How does a protein grip a surface where greasy side chains lie among arginines? This site on ribosomal protein L10e/L16, from the CS clade, sets a largely positive helix beside strands and loops bearing aliphatic and aromatic residues. A binder must fit against it while leaving each charge either a partner or access to water.

The target sequence is: MPRRIKFRKAHKSMGFNETICPNTRQLAFGLYGIRAMEHCRIPARTLEAARRTLRRTIKKSAMLWIRVTPNVPVTSKPAEVRMGKGKGSLDYWAAPIRPGQVLFEMDRCSRNDVLAALHSIQSKMPIKLGFLEWS

The starting design, a 90-residue minibinder, is: DDEYSEEEVKEALEALKELLEKKEKGEFTEEDLDEFLRVMDAFDLEEEQVRRRFRRMSGEEAERYLRILRKAPNPEDAFYFLLWKLLAVR

The two are predicted to dock like this:
Amino acid sequence: MPRRIKFRKAHKSMGFNETICPNTRQLAFGLYGIRAMEHCRIPARTLEAARRTLRRTIKKSAMLWIRVTPNVPVTSKPAEVRMGKGKGSLDYWAAPIRPGQVLFEMDRCSRNDVLAALHSIQSKMPIKLGFLEWS
Amino acid sequence: DDEYSEEEVKEALEALKELLEKKEKGEFTEEDLDEFLRVMDAFDLEEEQVRRRFRRMSGEEAERYLRILRKAPNPEDAFYFLLWKLLAVR
Repeated sequence: MPRRIKFRKAHKSMGFNETICPNTRQLAFGLYGIRAMEHCRIPARTLEAARRTLRRTIKKSAMLWIRVTPNVPVTSKPAEVRMGKGKGSLDYWAAPIRPGQVLFEMDRCSRNDVLAALHSIQSKMPIKLGFLEWS
Repeated sequence: DDEYSEEEVKEALEALKELLEKKEKGEFTEEDLDEFLRVMDAFDLEEEQVRRRFRRMSGEEAERYLRILRKAPNPEDAFYFLLWKLLAVR
């Protein structure tokens, strides 16, 4: 039984919906947002590609805010370098991402514009993205 | 189309290094900043924010950013980090 005291939970419906219910208190700047649905470290190069695609998909008059910064250095261990050797060499910088974290906010654009932009960048991102709307 | 060409990134990287070197040496001028922003036109910078950041930057801060660019195993990845961290994209 659900461990807990009630069935209500929980678990139910354990399947993830493709989009988690919006939490409008997460938006700080715009009426619309794109948020992460999974844990990830997103490389700075990947974030910039996504930002460029967003900027080009939404109209020039639209506002775009960036809520993440790729400030974590990520090391790698090349195949020829000893496995498990101390520190790997610095490879790239990435943004540490948690589920529910807002990545981008937009305004002065339509809801459909934001949804189109989300679909355009989804293939570039290593994680599933969700739509967020202020209401 | 969604990526910068290698030439664009290389040119931007060199321009950034040059500007930071001038800032470190105390030789920074507004003309240098104007030229940098012209080279960086493709990168969607928030120009006024970039100008404010460089005007406030100390020579010691500039040296730290230069060290990142010079010591990174892949300078292009360090450039993307600084693009988002130091340079205000819009």

All structures and outcomes here are computed from models of the interface, and none is measured. Each mutant is made from the best design so far, called the incumbent, and compared with it.

## Mutant 1: E63K

Does binding go down after the E63K substitution? No, it is predicted to stay level. Position 63, in the binder's fourth helix, has no lasting contact with the target as either glutamate or lysine, which probably explains why reversing its charge matters so little. The starting design remains the incumbent.

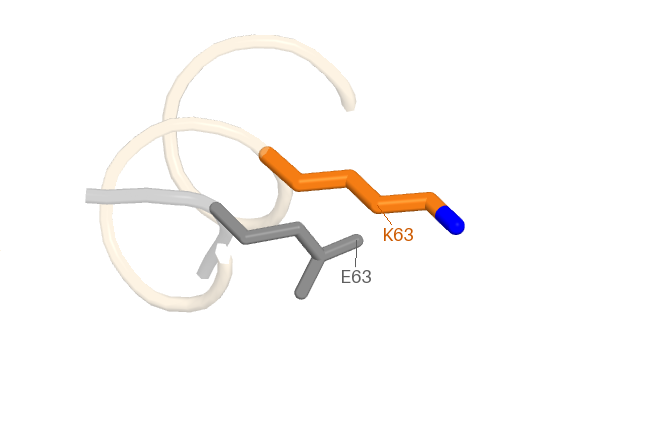
E63K is shown with the old side chain gray and the new one orange; target residues, blue in these close-ups, are too distant to appear. These views use one predicted model apiece and draw its polar contacts as dashes; a bond that most other predictions lack is treated as absent in the text.

## Mutant 2: E76Q+D77S

Does E76Q+D77S retain, exceed or fall short of the incumbent's binding? It is predicted to retain it. These positions in the binder's fifth helix give up their salt bridges to target R45, while S77 still rests against target Y92. Binder E3 now pairs with R45, and position 77 no longer puts a negative charge near target D91, so gains may offset losses. Neither substitution is kept.

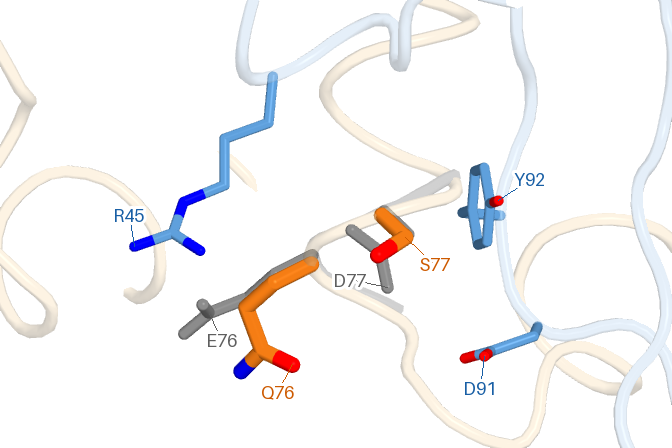
E76Q+D77S is shown with target R45, D91 and Y92.

## Mutant 3: Y4E

Is it true that the Y4E mutant binds more poorly than the incumbent? Yes, according to the prediction. In the binder's opening loop, Y4 hydrogen-bonds to target E48 and R51 and lies against E48 and R52. Glutamate holds none of these contacts, and binder E3 loses its backbone hydrogen bond to R52. An acid might seem suited to so many arginines, but it apparently cannot replace tyrosine's ring and hydroxyl. Y4 stays.

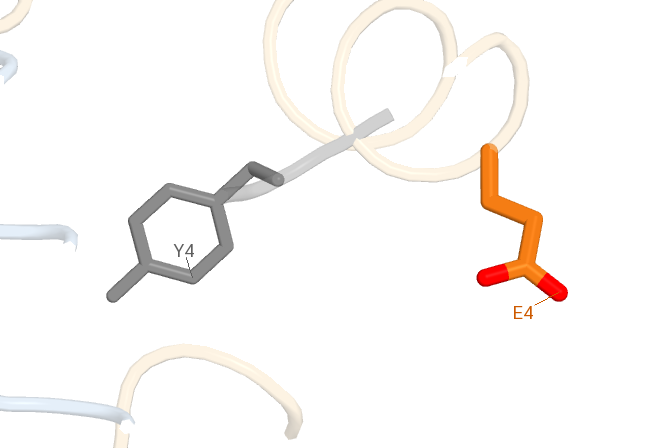
Y4E is shown with the old binder laid onto the new pose and no target residue near enough to draw.

## Mutant 4: D1N+Y4R

True or false: does D1N+Y4R strengthen binding? False; predicted binding gets weaker. Binder N1 keeps the backbone hydrogen bond to target R56 but loses the salt bridge. R4 pairs with target E48, yet brings positive charge close to R51 and R52, and binder W84 loses its hydrogen bond to E48. Repulsion is a plausible cause, though the effects of the substitutions cannot be separated. Both are dropped.

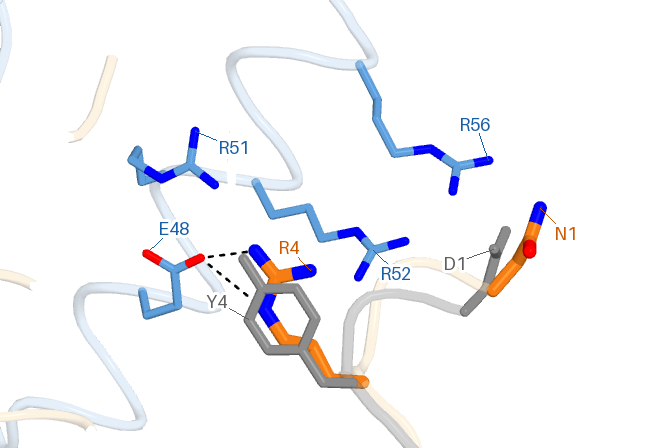
D1N+Y4R is shown with target E48, R51, R52 and R56.

## Mutant 5: F81I

What does F81I do to target engagement? Much weaker engagement is predicted. F81, in the binder's fifth helix, sits against target W93, and a branched isoleucine may be a poor replacement for that flat ring. The mutant cannot be placed reliably on the target, however, so its contacts offer no explanation. The incumbent stands.

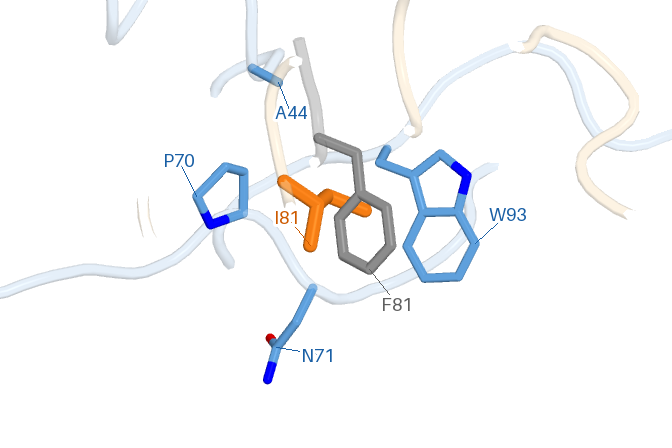
F81I is shown with target A44, P70, N71 and W93.

## Mutant 6: W84I

Does binding go down after W84I? No, it is predicted to go up instead. From the fifth helix, W84 spreads across target L47, E48, R51, I66, V68, P70 and F104 and hydrogen-bonds to E48. Isoleucine covers a smaller patch of A44, L47, E48 and P70, while binder K85 comes to rest on target T69. A compact hydrophobic side chain may let the helix settle better, even at the price of a hydrogen bond. This mutant becomes the incumbent.

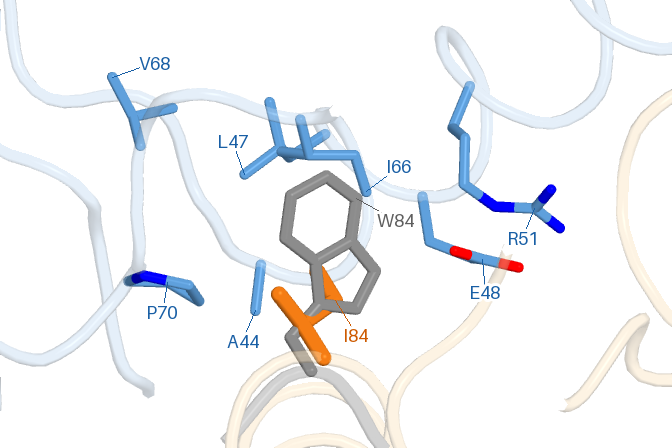
W84I is shown with target A44, L47, E48, R51, I66, V68 and P70.

## Mutant 7: S58A

Does S58A match, surpass or fall short of the incumbent's binding? It falls far short in the prediction. S58 lies in a binder loop with no steady hold on the target, and the mutant's placement is too uncertain to interpret. The hydroxyl might support the binder's own fold, but the interface contacts do not explain the result. S58 is retained.

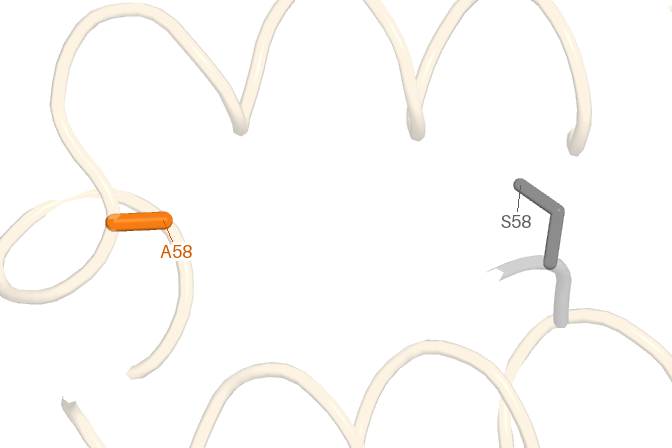
The S58A mutant is laid onto the earlier design's pose, with no target residue near enough to draw.

## Mutant 8: I68F

Would a colleague be correct to say that I68F weakens binding? Yes, and the predicted loss is large. Both side chains reach target W93 from the binder's fourth helix, but with phenylalanine present, binder A78 loses its own contact with W93. The larger ring may crowd the group of residues around that tryptophan. The substitution is discarded.

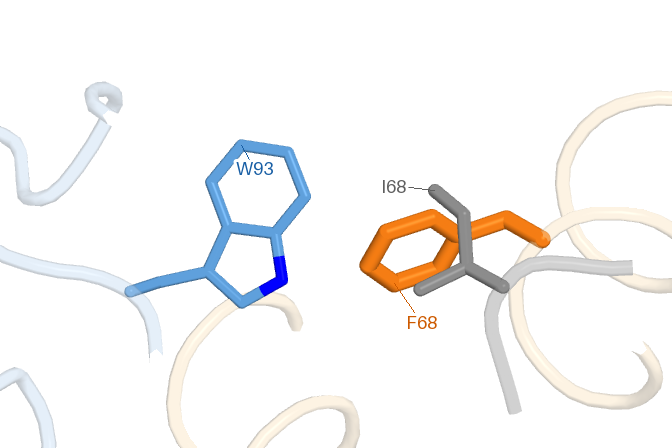
I68F is shown with target W93.

## Mutant 9: E76R

Is it true or false that E76R strengthens binding? False; computed binding is essentially unchanged. In this incumbent, binder E76 only grazes target R45, and arginine finds no lasting partner. As in the earlier mutant containing E76Q, the acid here seems dispensable. The incumbent is unchanged.

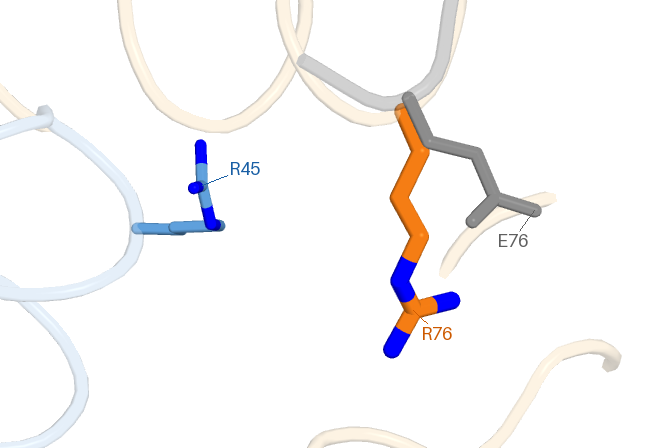
E76R is shown with target R45.

## Mutant 10: N74W

What consequence does N74W have for engagement? It is expected to be far weaker. In the loop before the binder's fifth helix, N74 just brushes target R45. Tryptophan instead leans on the target's K85, and binder D77 is no longer close to target D91. Neither change looks harmful, so the contacts leave the loss unexplained, although such bulk could distort the loop. N74 stays.

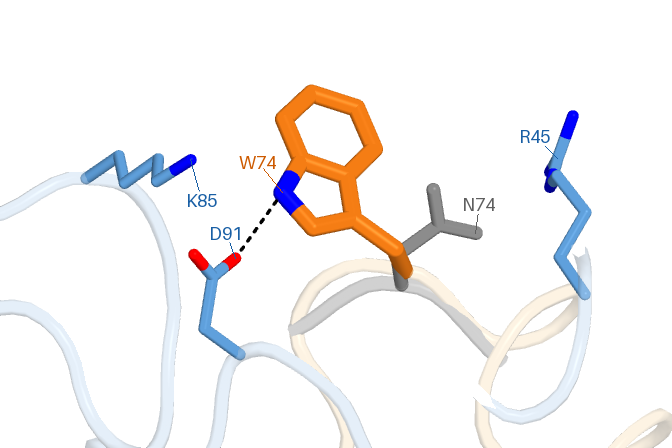
N74W is shown with target R45, K85 and D91.

## Mutant 11: Y80I

After Y80I, does binding go down? Yes, predicted binding drops sharply. Y80, in the binder's fifth helix, lies across A44, R45 and E48 of the target helix. Isoleucine keeps A44 and E48 but misses R45. An aromatic ring offers a broad face to an arginine side chain, and losing that fit may account for the drop. The incumbent keeps Y80.

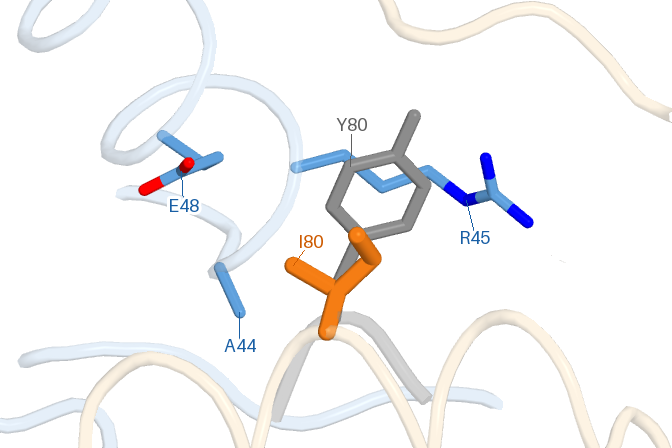
Y80I is shown with target A44, R45 and E48.

## Mutant 12: D2W+D77E

Does D2W+D77E retain, exceed or fall short of the incumbent's binding? It exceeds it in the model. Near the binder's N-terminus, D2 contacts target T53 and forms salt bridges with R56 and K124; W2 trades these for a backbone hydrogen bond to R52. In the fifth helix, E77 stays against target Y92, losing the R45 salt bridge in this structure but also escaping the like charge of D91. Binder K85 gains a hydrogen bond to target N71. Relief of repulsion may help, though this mutant alone cannot assign the credit. Both substitutions are carried forward.

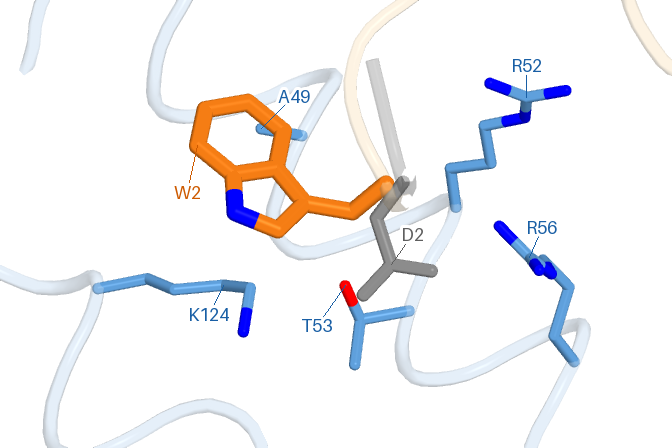
D2W is shown with target A49, R52, T53, R56 and K124.

## Mutant 13: R90Q

Is it true that the R90Q mutant binds more poorly than the incumbent? No, it is predicted to bind more strongly. The binder's last residue, R90, makes a backbone hydrogen bond to target R55 but also holds a positive charge beside it. Glutamine has no persistent contact. Elsewhere, binder F43 and D44 gain backbone hydrogen bonds to target R51, and D44 switches its salt bridge from R51 to R56. Removing the repulsion plausibly permits this rearrangement. R90Q joins the incumbent.

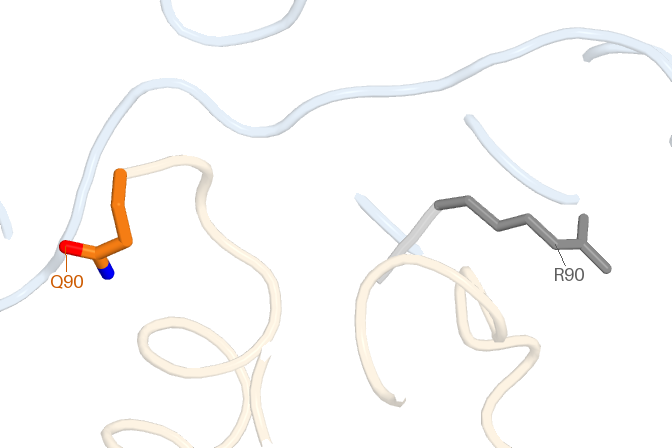
R90Q is shown with the old binder laid onto the new pose and no target residue within drawing range.

## Mutant 14: K85V

True or false: does K85V in the binder strengthen binding? False; modelled binding is about the same. From the fifth helix, the lysine rests on target T69 and hydrogen-bonds to N71, whereas valine only skims T69 and P70. The hydrogen bond appears to add little, perhaps because water competes for it. K85V is not adopted.

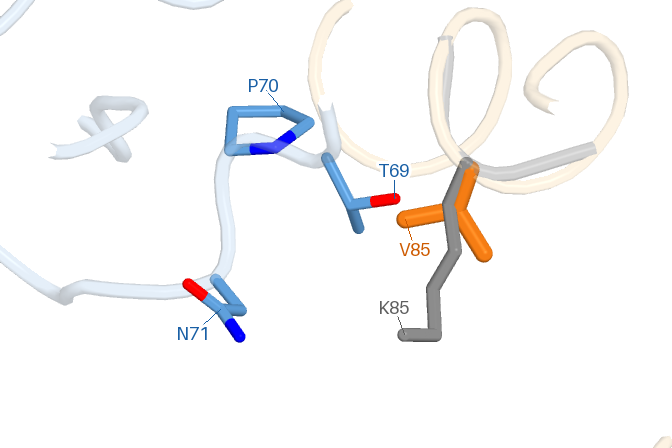
K85V is shown with target T69, P70 and N71.

## Mutant 15: W2D

How does W2D affect target engagement? Little or no change is predicted. The restored aspartate keeps the backbone hydrogen bond to target R52 and regains a salt bridge with K124. Tryptophan thus seems unnecessary here, which points toward D77E as the source of the twelfth mutant's gain, although R90Q has since changed the background. The incumbent keeps W2.

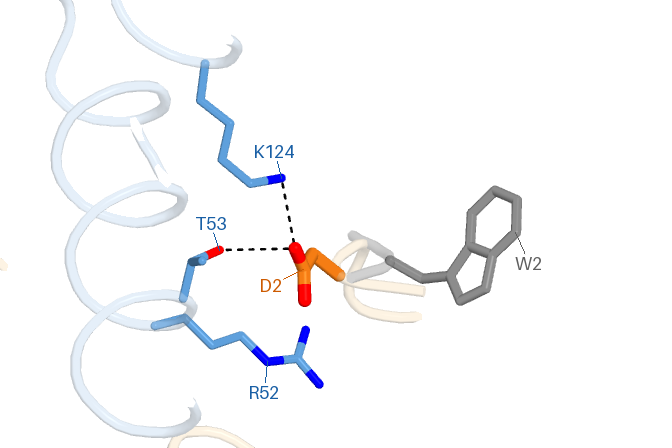
W2D is shown with target R52, T53 and K124.

## Mutant 16: F81I

Does binding go down when F81I is made in the present incumbent? Yes, it is predicted to go down. Isoleucine touches target P70 and W93, as phenylalanine does, but binder A78 loses contact with W93. Binder E76 also loses its salt bridge to target R45, and W2 its backbone hydrogen bond to R52. With losses in both backgrounds, the ring probably helps seat the helix. F81 stays.

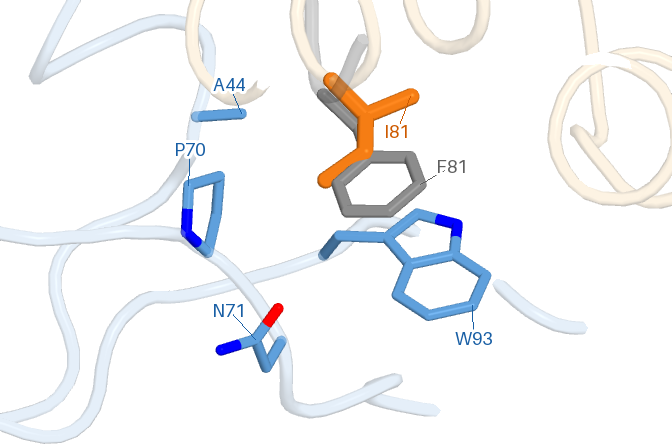
F81I is shown among target A44, P70, N71 and W93.

## What does this target want from a binder?

The best design overall carries D2W+D77E+W84I+R90Q. It is predicted to bind far better than the start, and its interface is modelled with confidence.

Its sequence is: DWEYSEEEVKEALEALKELLEKKEKGEFTEEDLDEFLRVMDAFDLEEEQVRRRFRRMSGEEAERYLRILRKAPNPEEAFYFLLIKLLAVQ

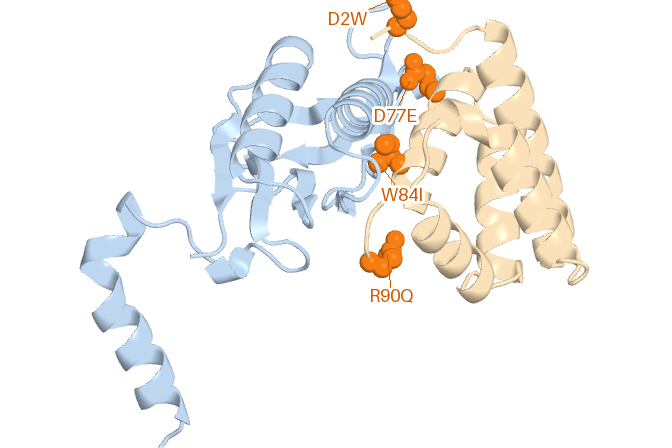
The whole final complex is shown with the target pale blue, the binder pale orange and the side chains that differ from the start as orange spheres.

The predictions favor a hydrophobic face on the binder's fifth helix, with each side chain sized to its place. Aromatic rings suit position 80, over target A44, R45 and E48, and position 81, against target P70 and W93. At position 84, facing target L47, I66 and P70, isoleucine does better than tryptophan. Binder I68 and A78 complete the fit around W93, while L87, A88 and V89 reach the target strand at I66.

Around this core, the models favor tyrosine at binder position 4, against target E48 and R52, and neutral glutamine over arginine at position 90. Glutamate is probably useful at 77, where it meets target Y92 and, in the final structure, pairs with R45. Binder D44 and E46 supply acids for target R56 and R55. Binder positions 2, 63, 76 and 85 tolerate the alternatives tried.

The predictions argue against placing positive charge beside target R51, R52 or R55, replacing the binder's rings at 4, 80 or 81, and adding aromatic bulk at 68 or 74. They also favor keeping binder S58, which shows that a residue can matter without any steady contact with the target.